A binder gains little from touching a protein unless the fit repays the cost of stripping water from both surfaces. The site considered here, on a transferase from Escherichia coli (the sequence may be just one domain), is built from short strands and loops in which valines, isoleucines, prolines and glycines lie among polar residues. The problem is to cover that uneven surface without crowding it, and the binder is a nanobody of 119 residues. All structures and outcomes below come from a structural model and are plausible predictions that no experiment has checked.

The target sequence is: MLKRKIFRLQTRYIIDETAGEVVIGANTRICHGAVIQGPVVIGANCLIGNYAFIRPGTIISNGVKIGFATEIKNAVIEAEATIGPQCFIADSVVANQAYLGAQSTYQ

The starting nanobody is: QVQLVESGGGLVQAGGSLRLSCTASGRTDGIKMQAWFRQAPGKEREFLATVSNGGDSTYYMDSVKGRFTISRDKGKNTVYLQMDSLKPEDTAVYYCTAAVFLSVPEVYWGQGTQVTVSS

Predicted starting complex, target first:
Amino acid sequence: MLKRKIFRLQTRYIIDETAGEVVIGANTRICHGAVIQGPVVIGANCLIGNYAFIRPGTIISNGVKIGFATEIKNAVIEAEATIGPQCFIADSVVANQAYLGAQSTYQ
Amino acid sequence: QVQLVESGGGLVQAGGSLRLSCTASGRTDGIKMQAWFRQAPGKEREFLATVSNGGDSTYYMDSVKGRFTISRDKGKNTVYLQMDSLKPEDTAVYYCTAAVFLSVPEVYWGQGTQVTVSS
Repeated sequence: MLKRKIFRLQTRYIIDETAGEVVIGANTRICHGAVIQGPVVIGANCLIGNYAFIRPGTIISNGVKIGFATEIKNAVIEAEATIGPQCFIADSVVANQAYLGAQSTYQ
Repeated sequence: QVQLVESGGGLVQAGGSLRLSCTASGRTDGIKMQAWFRQAPGKEREFLATVSNGGDSTYYMDSVKGRFTISRDKGKNTVYLQMDSLKPEDTAVYYCTAAVFLSVPEVYWGQGTQVTVSS
């Protein structure tokens, strides 16, 4: 009988500043597998979901929640918006407190 | 609080050029990133270009790359959009925006400036 060990995995995410600075506000959580490519500004108290891909030109305001594997580029996400999993948001503005469900495309 | 004022819009013939300006006033020491967006009649606001606080990092929407140039004069708190080889489809209200990060990150928008490109 093989011994079973409990593993503790560390959160890993990528901050790529080769094209520009990434600024991240206080108390924002960046989940495992997220990739953020600057220039990007992310506000305070945000949740950047697992495997989210935040591409250059993106501004994320305070209190925003980004779902699993959502991709965003060239966009302003206004405060308290909630974006579901597997969305694609490009070249646009997502309004304050907006709610976008899973697999939305917004461009 | 930050205020942004765009200027430089107007009427221009296709193939022509315009230079837009966006001057920031108020608590400008927290500006981290500025961008230009535009909104054509009946359409949603769309991204054009962004520039970092230092002016060294720029990024463009593919359809305007090579025709539009964003730049920043930090001493004047002014961001420019040089628009060359203008087309009728560039007709829109042009907005500048600033991401400001002091104690709380905030996004500010200007009032917009109209650009009309005639064929």

Residues are numbered sequentially along each chain, without an antibody numbering scheme. Each mutant is made from the best design so far, the incumbent, and is compared with it. Changes are always in the nanobody.

The first mutant carries Tyr59Asn, in CDR2. The starting design has no reliable placement on the target, so the tyrosine has no known partners. The change is computed to be favorable, and this mutant becomes the incumbent. The nanobody now settles into a pose, with Asn59 just grazing the target's Pro56, Gly57 and Asn74. Such faint contacts hardly explain the gain, which may owe more to removing a bulky ring.

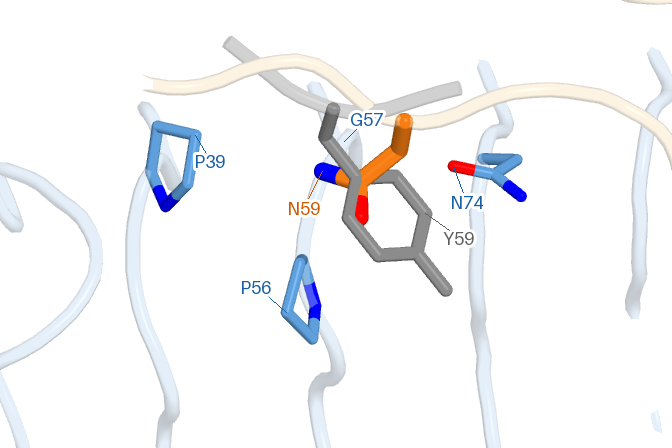
Tyr59Asn near the target's Pro39, Pro56, Gly57 and Asn74, with the old side chain in gray, the new one in orange and target residues in blue. Dashes in these pictures mark polar contacts in a single prediction; a bond that most other predictions lack is treated as absent in the text.

Next comes Ala99Gly, in CDR3, where the alanine rests against the target's Val41 and Ile59. The computed effect is unfavorable, so alanine stays. Gly99 scarcely reaches either partner, although the nanobody's Val107 now leans on Ile59. The lost methyl group probably fills a small space between these two branched side chains, and glycine may also loosen the loop.

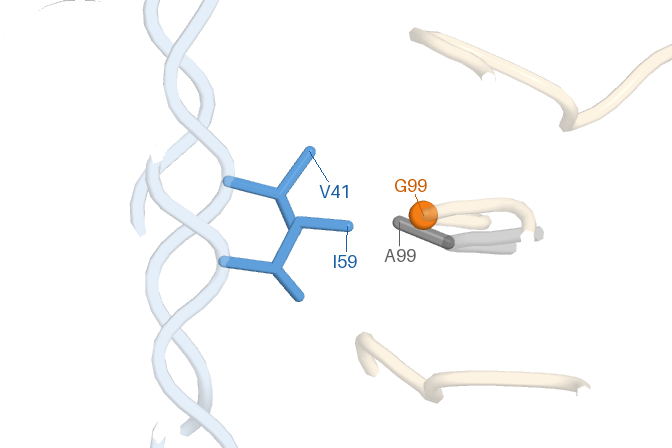
Ala99Gly beside the target's Val41 and Ile59.

Three changes arrive together in Asn59Tyr, Pro105Leu and Val107Ile. Asn59 has only its faint contacts. In CDR3, Pro105 lies on the target's Gly43 and makes a backbone hydrogen bond to Asn62, while Val107 brushes the target's Ile59, Ser61 and Val76. This combination is computed to be strongly favorable and takes over as the incumbent.

Leu105 keeps the Gly43 contact and the hydrogen bond while also reaching Val41, and Ile107 sits snugly against the residues that valine only brushed. The restored Tyr59 rests on the target's Pro39 and Pro56, while the nanobody's Thr50 loses its close fit to Gly57. Because position 59 is back to its starting residue, the two CDR3 changes together account for the advance over the start, though their shares cannot be separated. Longer aliphatic side chains likely bury more of the target's nonpolar strand surface.

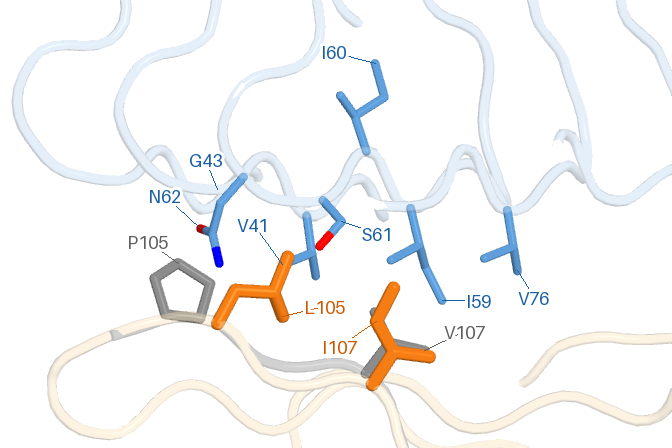
Pro105Leu and Val107Ile among the target's Val41, Gly43, Ile59, Ser61, Asn62 and Val76.

Tyr59Leu then replaces the ring that lies on the target's Pro39 and Pro56. It is computed to be favorable, and the incumbent now carries Leu59, Leu105 and Ile107. The leucine holds on to Pro56 alone, so the gain does not come from touching more residues. A moderate nonpolar side chain may simply fit this loop more easily than an aromatic ring, in keeping with the earlier gain on removing tyrosine.

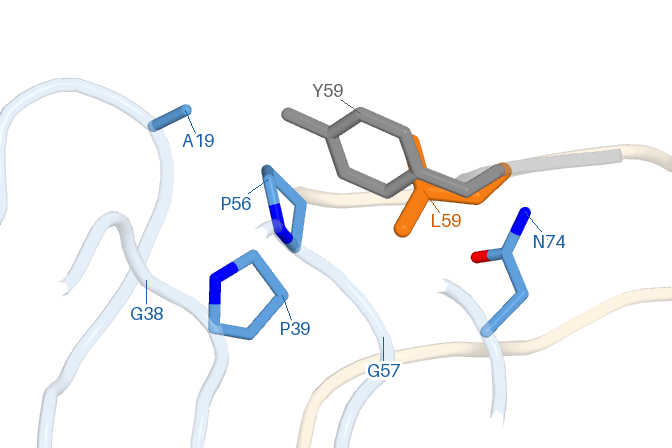
Tyr59Leu near the target's Pro39, Pro56, Gly57 and Asn74.

In CDR1, Lys32Gly removes a side chain that lies against the target's Val23. The result is computed to be strongly unfavorable, and the model can no longer place the nanobody with confidence. Lysine's long hydrocarbon stem can cover a valine while its charged tip stays in water. That contact seems too modest to explain so large a loss, so glycine's flexibility may also unsettle CDR1.

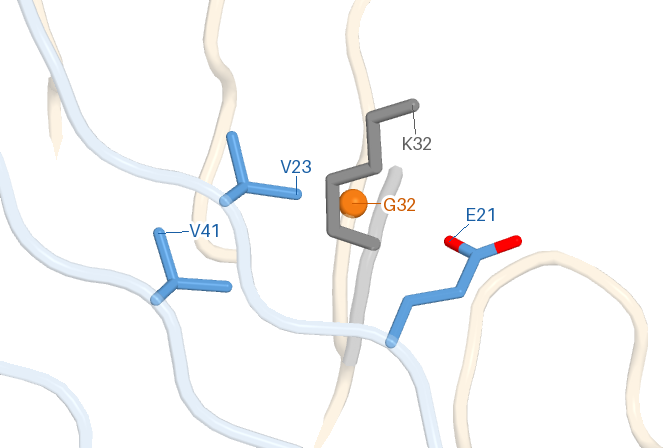
Lys32Gly with the target's Glu21, Val23 and Val41.

The following mutant combines Met33Tyr, Thr50Leu and Leu105Phe. Met33, in CDR1, spreads across the target's Pro39, Val40, Val41, Gly57 and Ile59. Thr50, in CDR2, grazes Gly57, and Leu105 covers Val41 and Gly43. Together the changes are computed to be very unfavorable, leaving no dependable pose. All three add bulk, and rigid rings may not fit where methionine and leucine do, but no single change can be blamed.

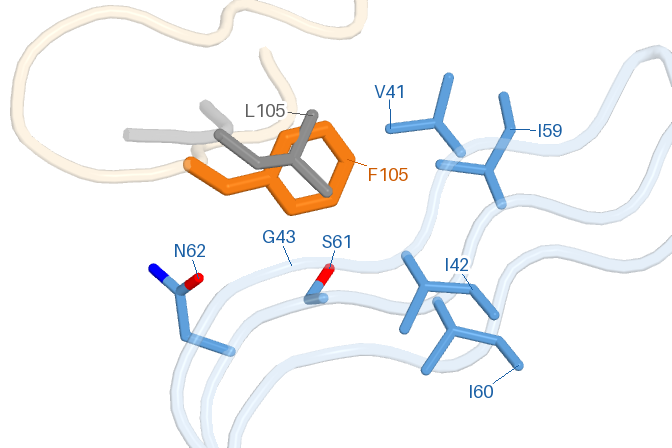
Leu105Phe amid the target's Val41, Gly43, Ile59 and Asn62.

Thr50Ser, Ala99Phe and Leu105Arg alter the light touch on the target's Gly57, the methyl group against its Val41 and Ile59, and the leucine over its Val41 and Gly43. Here the computed outcome is sharply unfavorable, with no credible complex. Phenylalanine could overfill the space that alanine occupies, and arginine would bring a charge to a largely nonpolar patch. Either is a plausible cause.

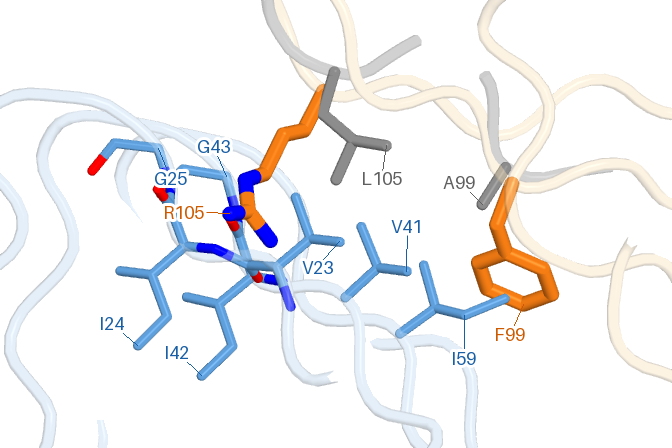
Leu105Arg and Ala99Phe overlaid on the incumbent's pose, near the target's Val23, Val41, Gly43 and Ile59.

Another mutant joins Met33Leu, Leu105Trp and Ile107Leu. The original side chains cover, in turn, the target's patch around Val40, its Val41 and Gly43, and its Ile59, Ser61 and Val76. The set is computed to be strongly unfavorable, and the binding pose becomes uncertain. All three replacements are hydrophobic, which suggests that shape matters as well as greasiness. Tryptophan is the obvious suspect, but the two leucines also branch differently from the residues they replace.

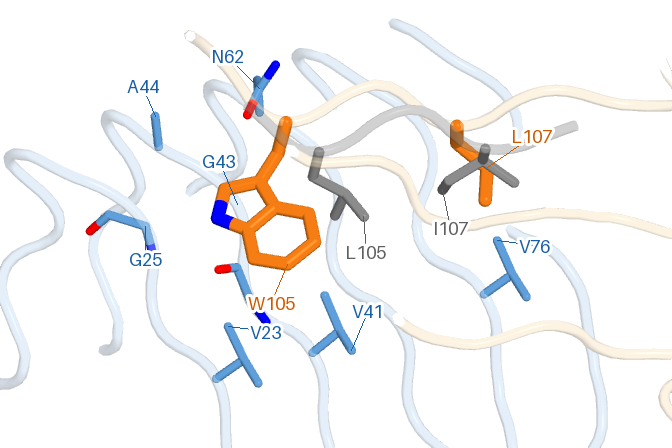
Leu105Trp and Ile107Leu with the target's Val41, Gly43, Asn62 and Val76.

Leu59Trp returns to the CDR2 position that rests on the target's Pro56. This change is computed to be unfavorable, and leucine is retained. Trp59 still lies on Pro56 but finds no further partner. As with tyrosine, a large ring here apparently offers too little extra burial to justify accommodating it.

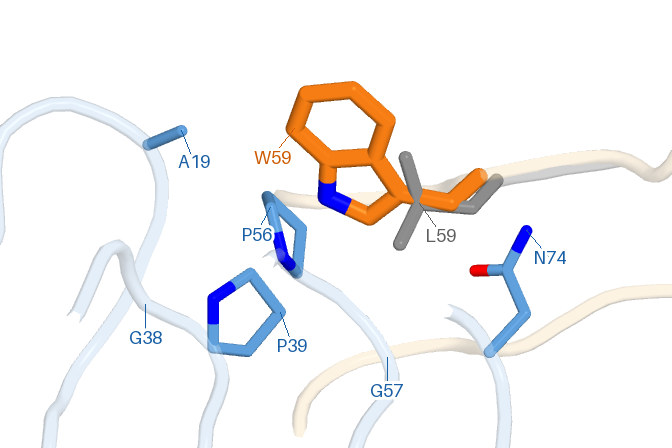
Leu59Trp near the target's Pro39, Pro56, Gly57 and Asn74.

With Phe101Ser, CDR3 gives up a ring that lies across the target's Val23, Ile24 and Gly25. The computed effect is essentially neutral, and the incumbent stands. Ser101 keeps only a glancing contact with Val23. The ring therefore seems to contribute little on balance, a reminder that a visible contact need not be an important one.

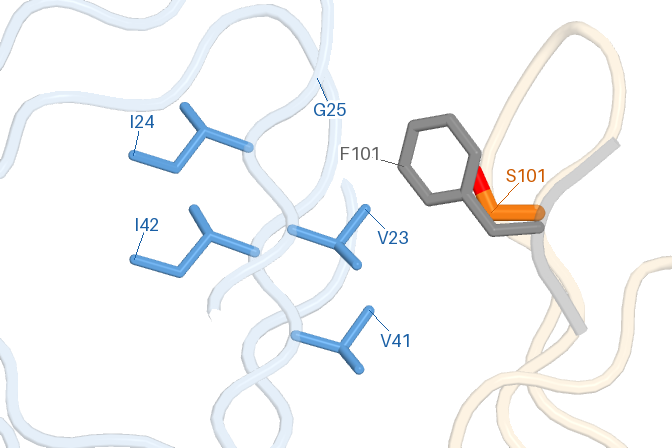
Phe101Ser beside the target's Val23, Ile24 and Gly25.

Thr50Tyr, Leu59Tyr and Leu105Trp put aromatic rings in place of the residues that meet the target's Gly57, its Pro56, and its Val41 and Gly43, respectively. This mutant is computed to be highly unfavorable and has no trustworthy pose. Tyr59 is known to be a step down from leucine but compatible with a pose, so suspicion falls mainly on crowding at 50 or 105.

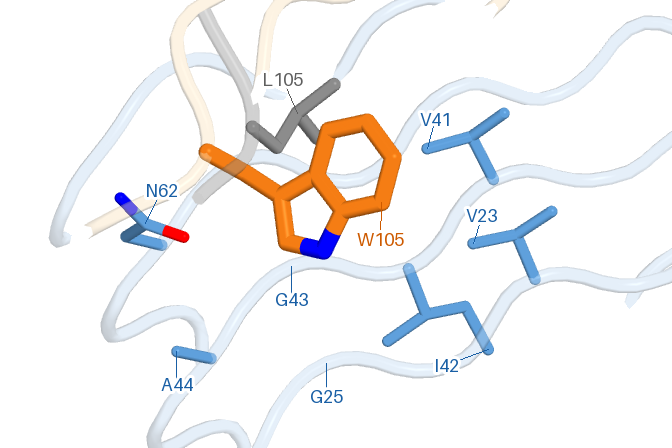
Leu105Trp among the target's Val23, Val41, Gly43 and Asn62.

Met33Ser, made alone, shortens the side chain that spans the target's Pro39, Val40, Val41, Gly57 and Ile59. A large unfavorable effect is computed, and the pose is lost. This time the effect belongs to one position. Methionine is long, nonpolar and flexible enough to follow an uneven surface, whereas a short, polar serine probably leaves that patch uncovered.

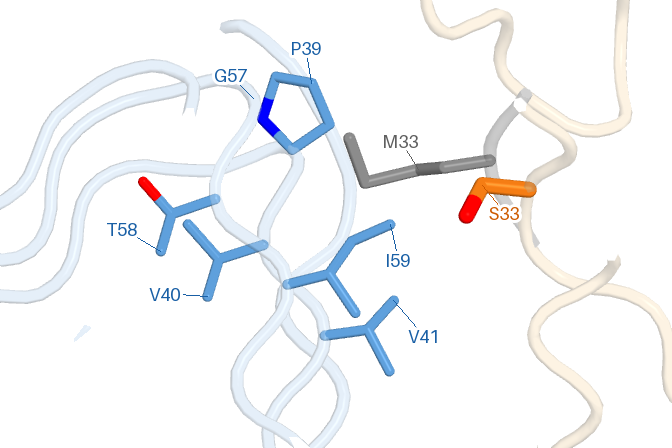
Met33Ser facing the target's Pro39, Val40, Val41, Gly57 and Ile59.

In the mutant with Ser52Pro, Phe101Tyr and Ile107Phe, the outgoing CDR2 serine only skims the target's Pro39. Phe101 lies on the target's Val23, Ile24 and Gly25, and Ile107 on its Ile59, Ser61 and Val76. The trio is computed to be strongly unfavorable, with no settled placement. Proline could distort CDR2, or phenylalanine could be too large at 107. Tyr101 is a less likely cause, given that this position accepts serine.

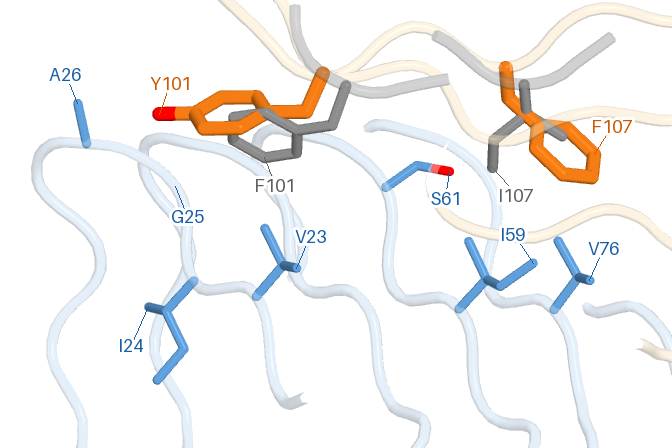
Phe101Tyr and Ile107Phe with the target's Val23, Gly25, Ile59, Ser61 and Val76.

Ser57Asp, Phe101Tyr and Ile107Val involve those same two CDR3 positions and a CDR2 serine that hydrogen-bonds to the backbone of the target's Ala19 and touches its Pro39. The computed result is unfavorable, though a pose survives. Asp57 rests against Ala19 without the hydrogen bond or the Pro39 contact. Tyr101 keeps Val23 and Gly25 but leaves Ile24, and Val107 again only brushes its partners. The lost bond and the looser fit at 107 are both reasonable explanations.

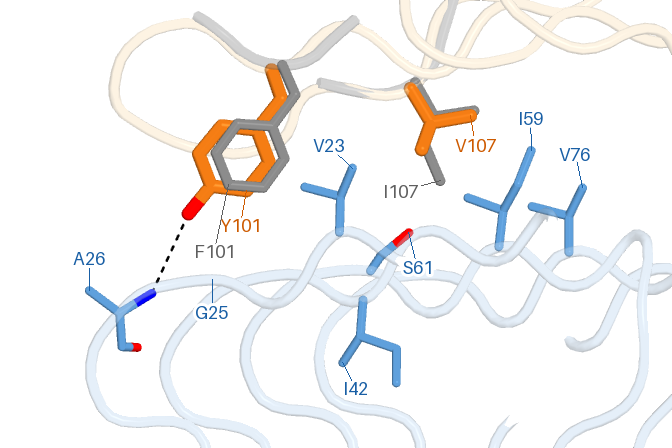
Phe101Tyr and Ile107Val near the target's Val23, Gly25, Ile59, Ser61 and Val76.

Met33Trp, Ser57Trp and Leu105Gln replace the methionine over the target's Val40 patch, the serine bonded to its Ala19, and the leucine on its Val41 and Gly43. Their joint effect is computed to be severely unfavorable, and no convincing pose remains. The tryptophans may crowd the surface, and glutamine sets a polar amide against a valine, but these effects cannot be disentangled.

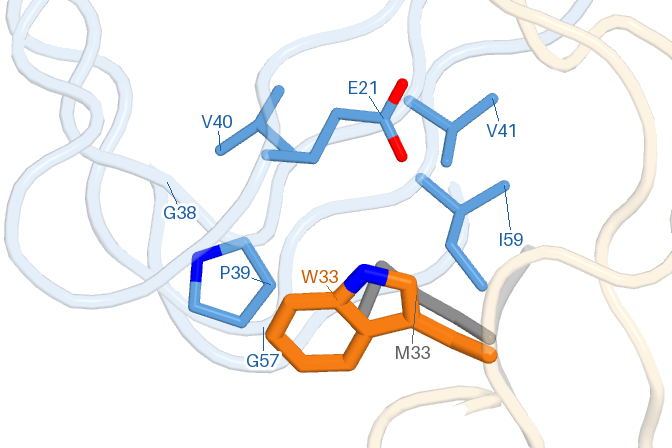
Met33Trp overlaid on the incumbent's pose, near the target's Pro39, Val40, Val41, Gly57 and Ile59.

Phe101Thr swaps the ring on the target's Val23, Ile24 and Gly25 for a small branched side chain. It is computed to make no real difference, so phenylalanine stays. Thr101 makes only light contact with Val23 and Val41. Like serine, it suggests that this position is peripheral to the interface.

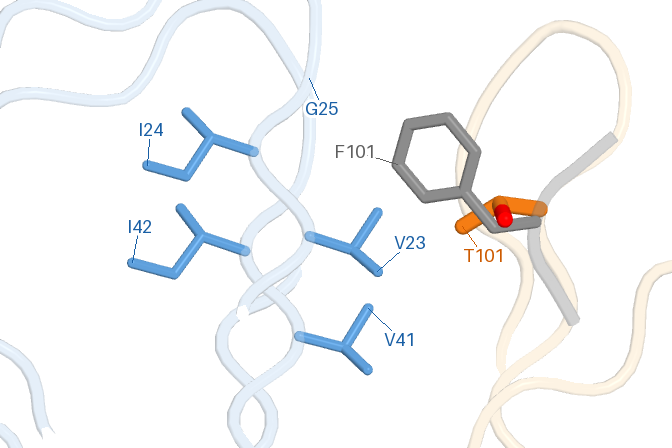
Phe101Thr beside the target's Val23, Ile24, Gly25 and Val41.

The best design overall is thus the incumbent carrying Tyr59Leu, Pro105Leu and Val107Ile. It is computed to be far more favorable than the start and has a confidently modelled interface.

Its sequence is: QVQLVESGGGLVQAGGSLRLSCTASGRTDGIKMQAWFRQAPGKEREFLATVSNGGDSTLYMDSVKGRFTISRDKGKNTVYLQMDSLKPEDTAVYYCTAAVFLSVLEIYWGQGTQVTVSS

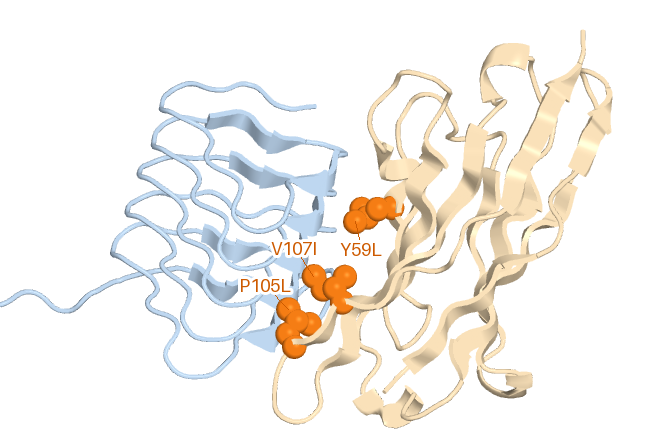
The whole final complex, with the target in pale blue, the nanobody in pale orange and the side chains that differ from the start as orange spheres.

The predictions favor a binder that covers the target's Val41, Ile59 and Val76 with well-fitted nonpolar side chains. In this nanobody that means a long, flexible methionine at 33, a small alanine at 99, and leucine at 105 paired with isoleucine at 107. Around that center, they favor keeping Lys32 over the target's Val23 and a medium-sized leucine at 59 on its Pro56, while position 101 accepts either phenylalanine or a small polar residue.

The modelled hydrogen bonds from Ser57 to the target's Ala19 and from position 105 to its Asn62 look worth preserving, although neither was tested alone. The nanobody's framework also contributes, through residues that were never varied. Phe37, Arg45 and Trp109 between them cover the target's Val76, Ser92 and Val93, Trp109 hydrogen-bonds to Glu78, and Phe47 lies against Asn74 and Asp91, pairing backbone to backbone with the latter.

The clearest things to avoid are glycine at 32 or 99, serine at 33, and large rings at 59. On the weaker evidence of combined changes, the predictions also disfavor aromatic bulk at 33, 50, 99, 105 or 107, and polar or charged side chains at 105.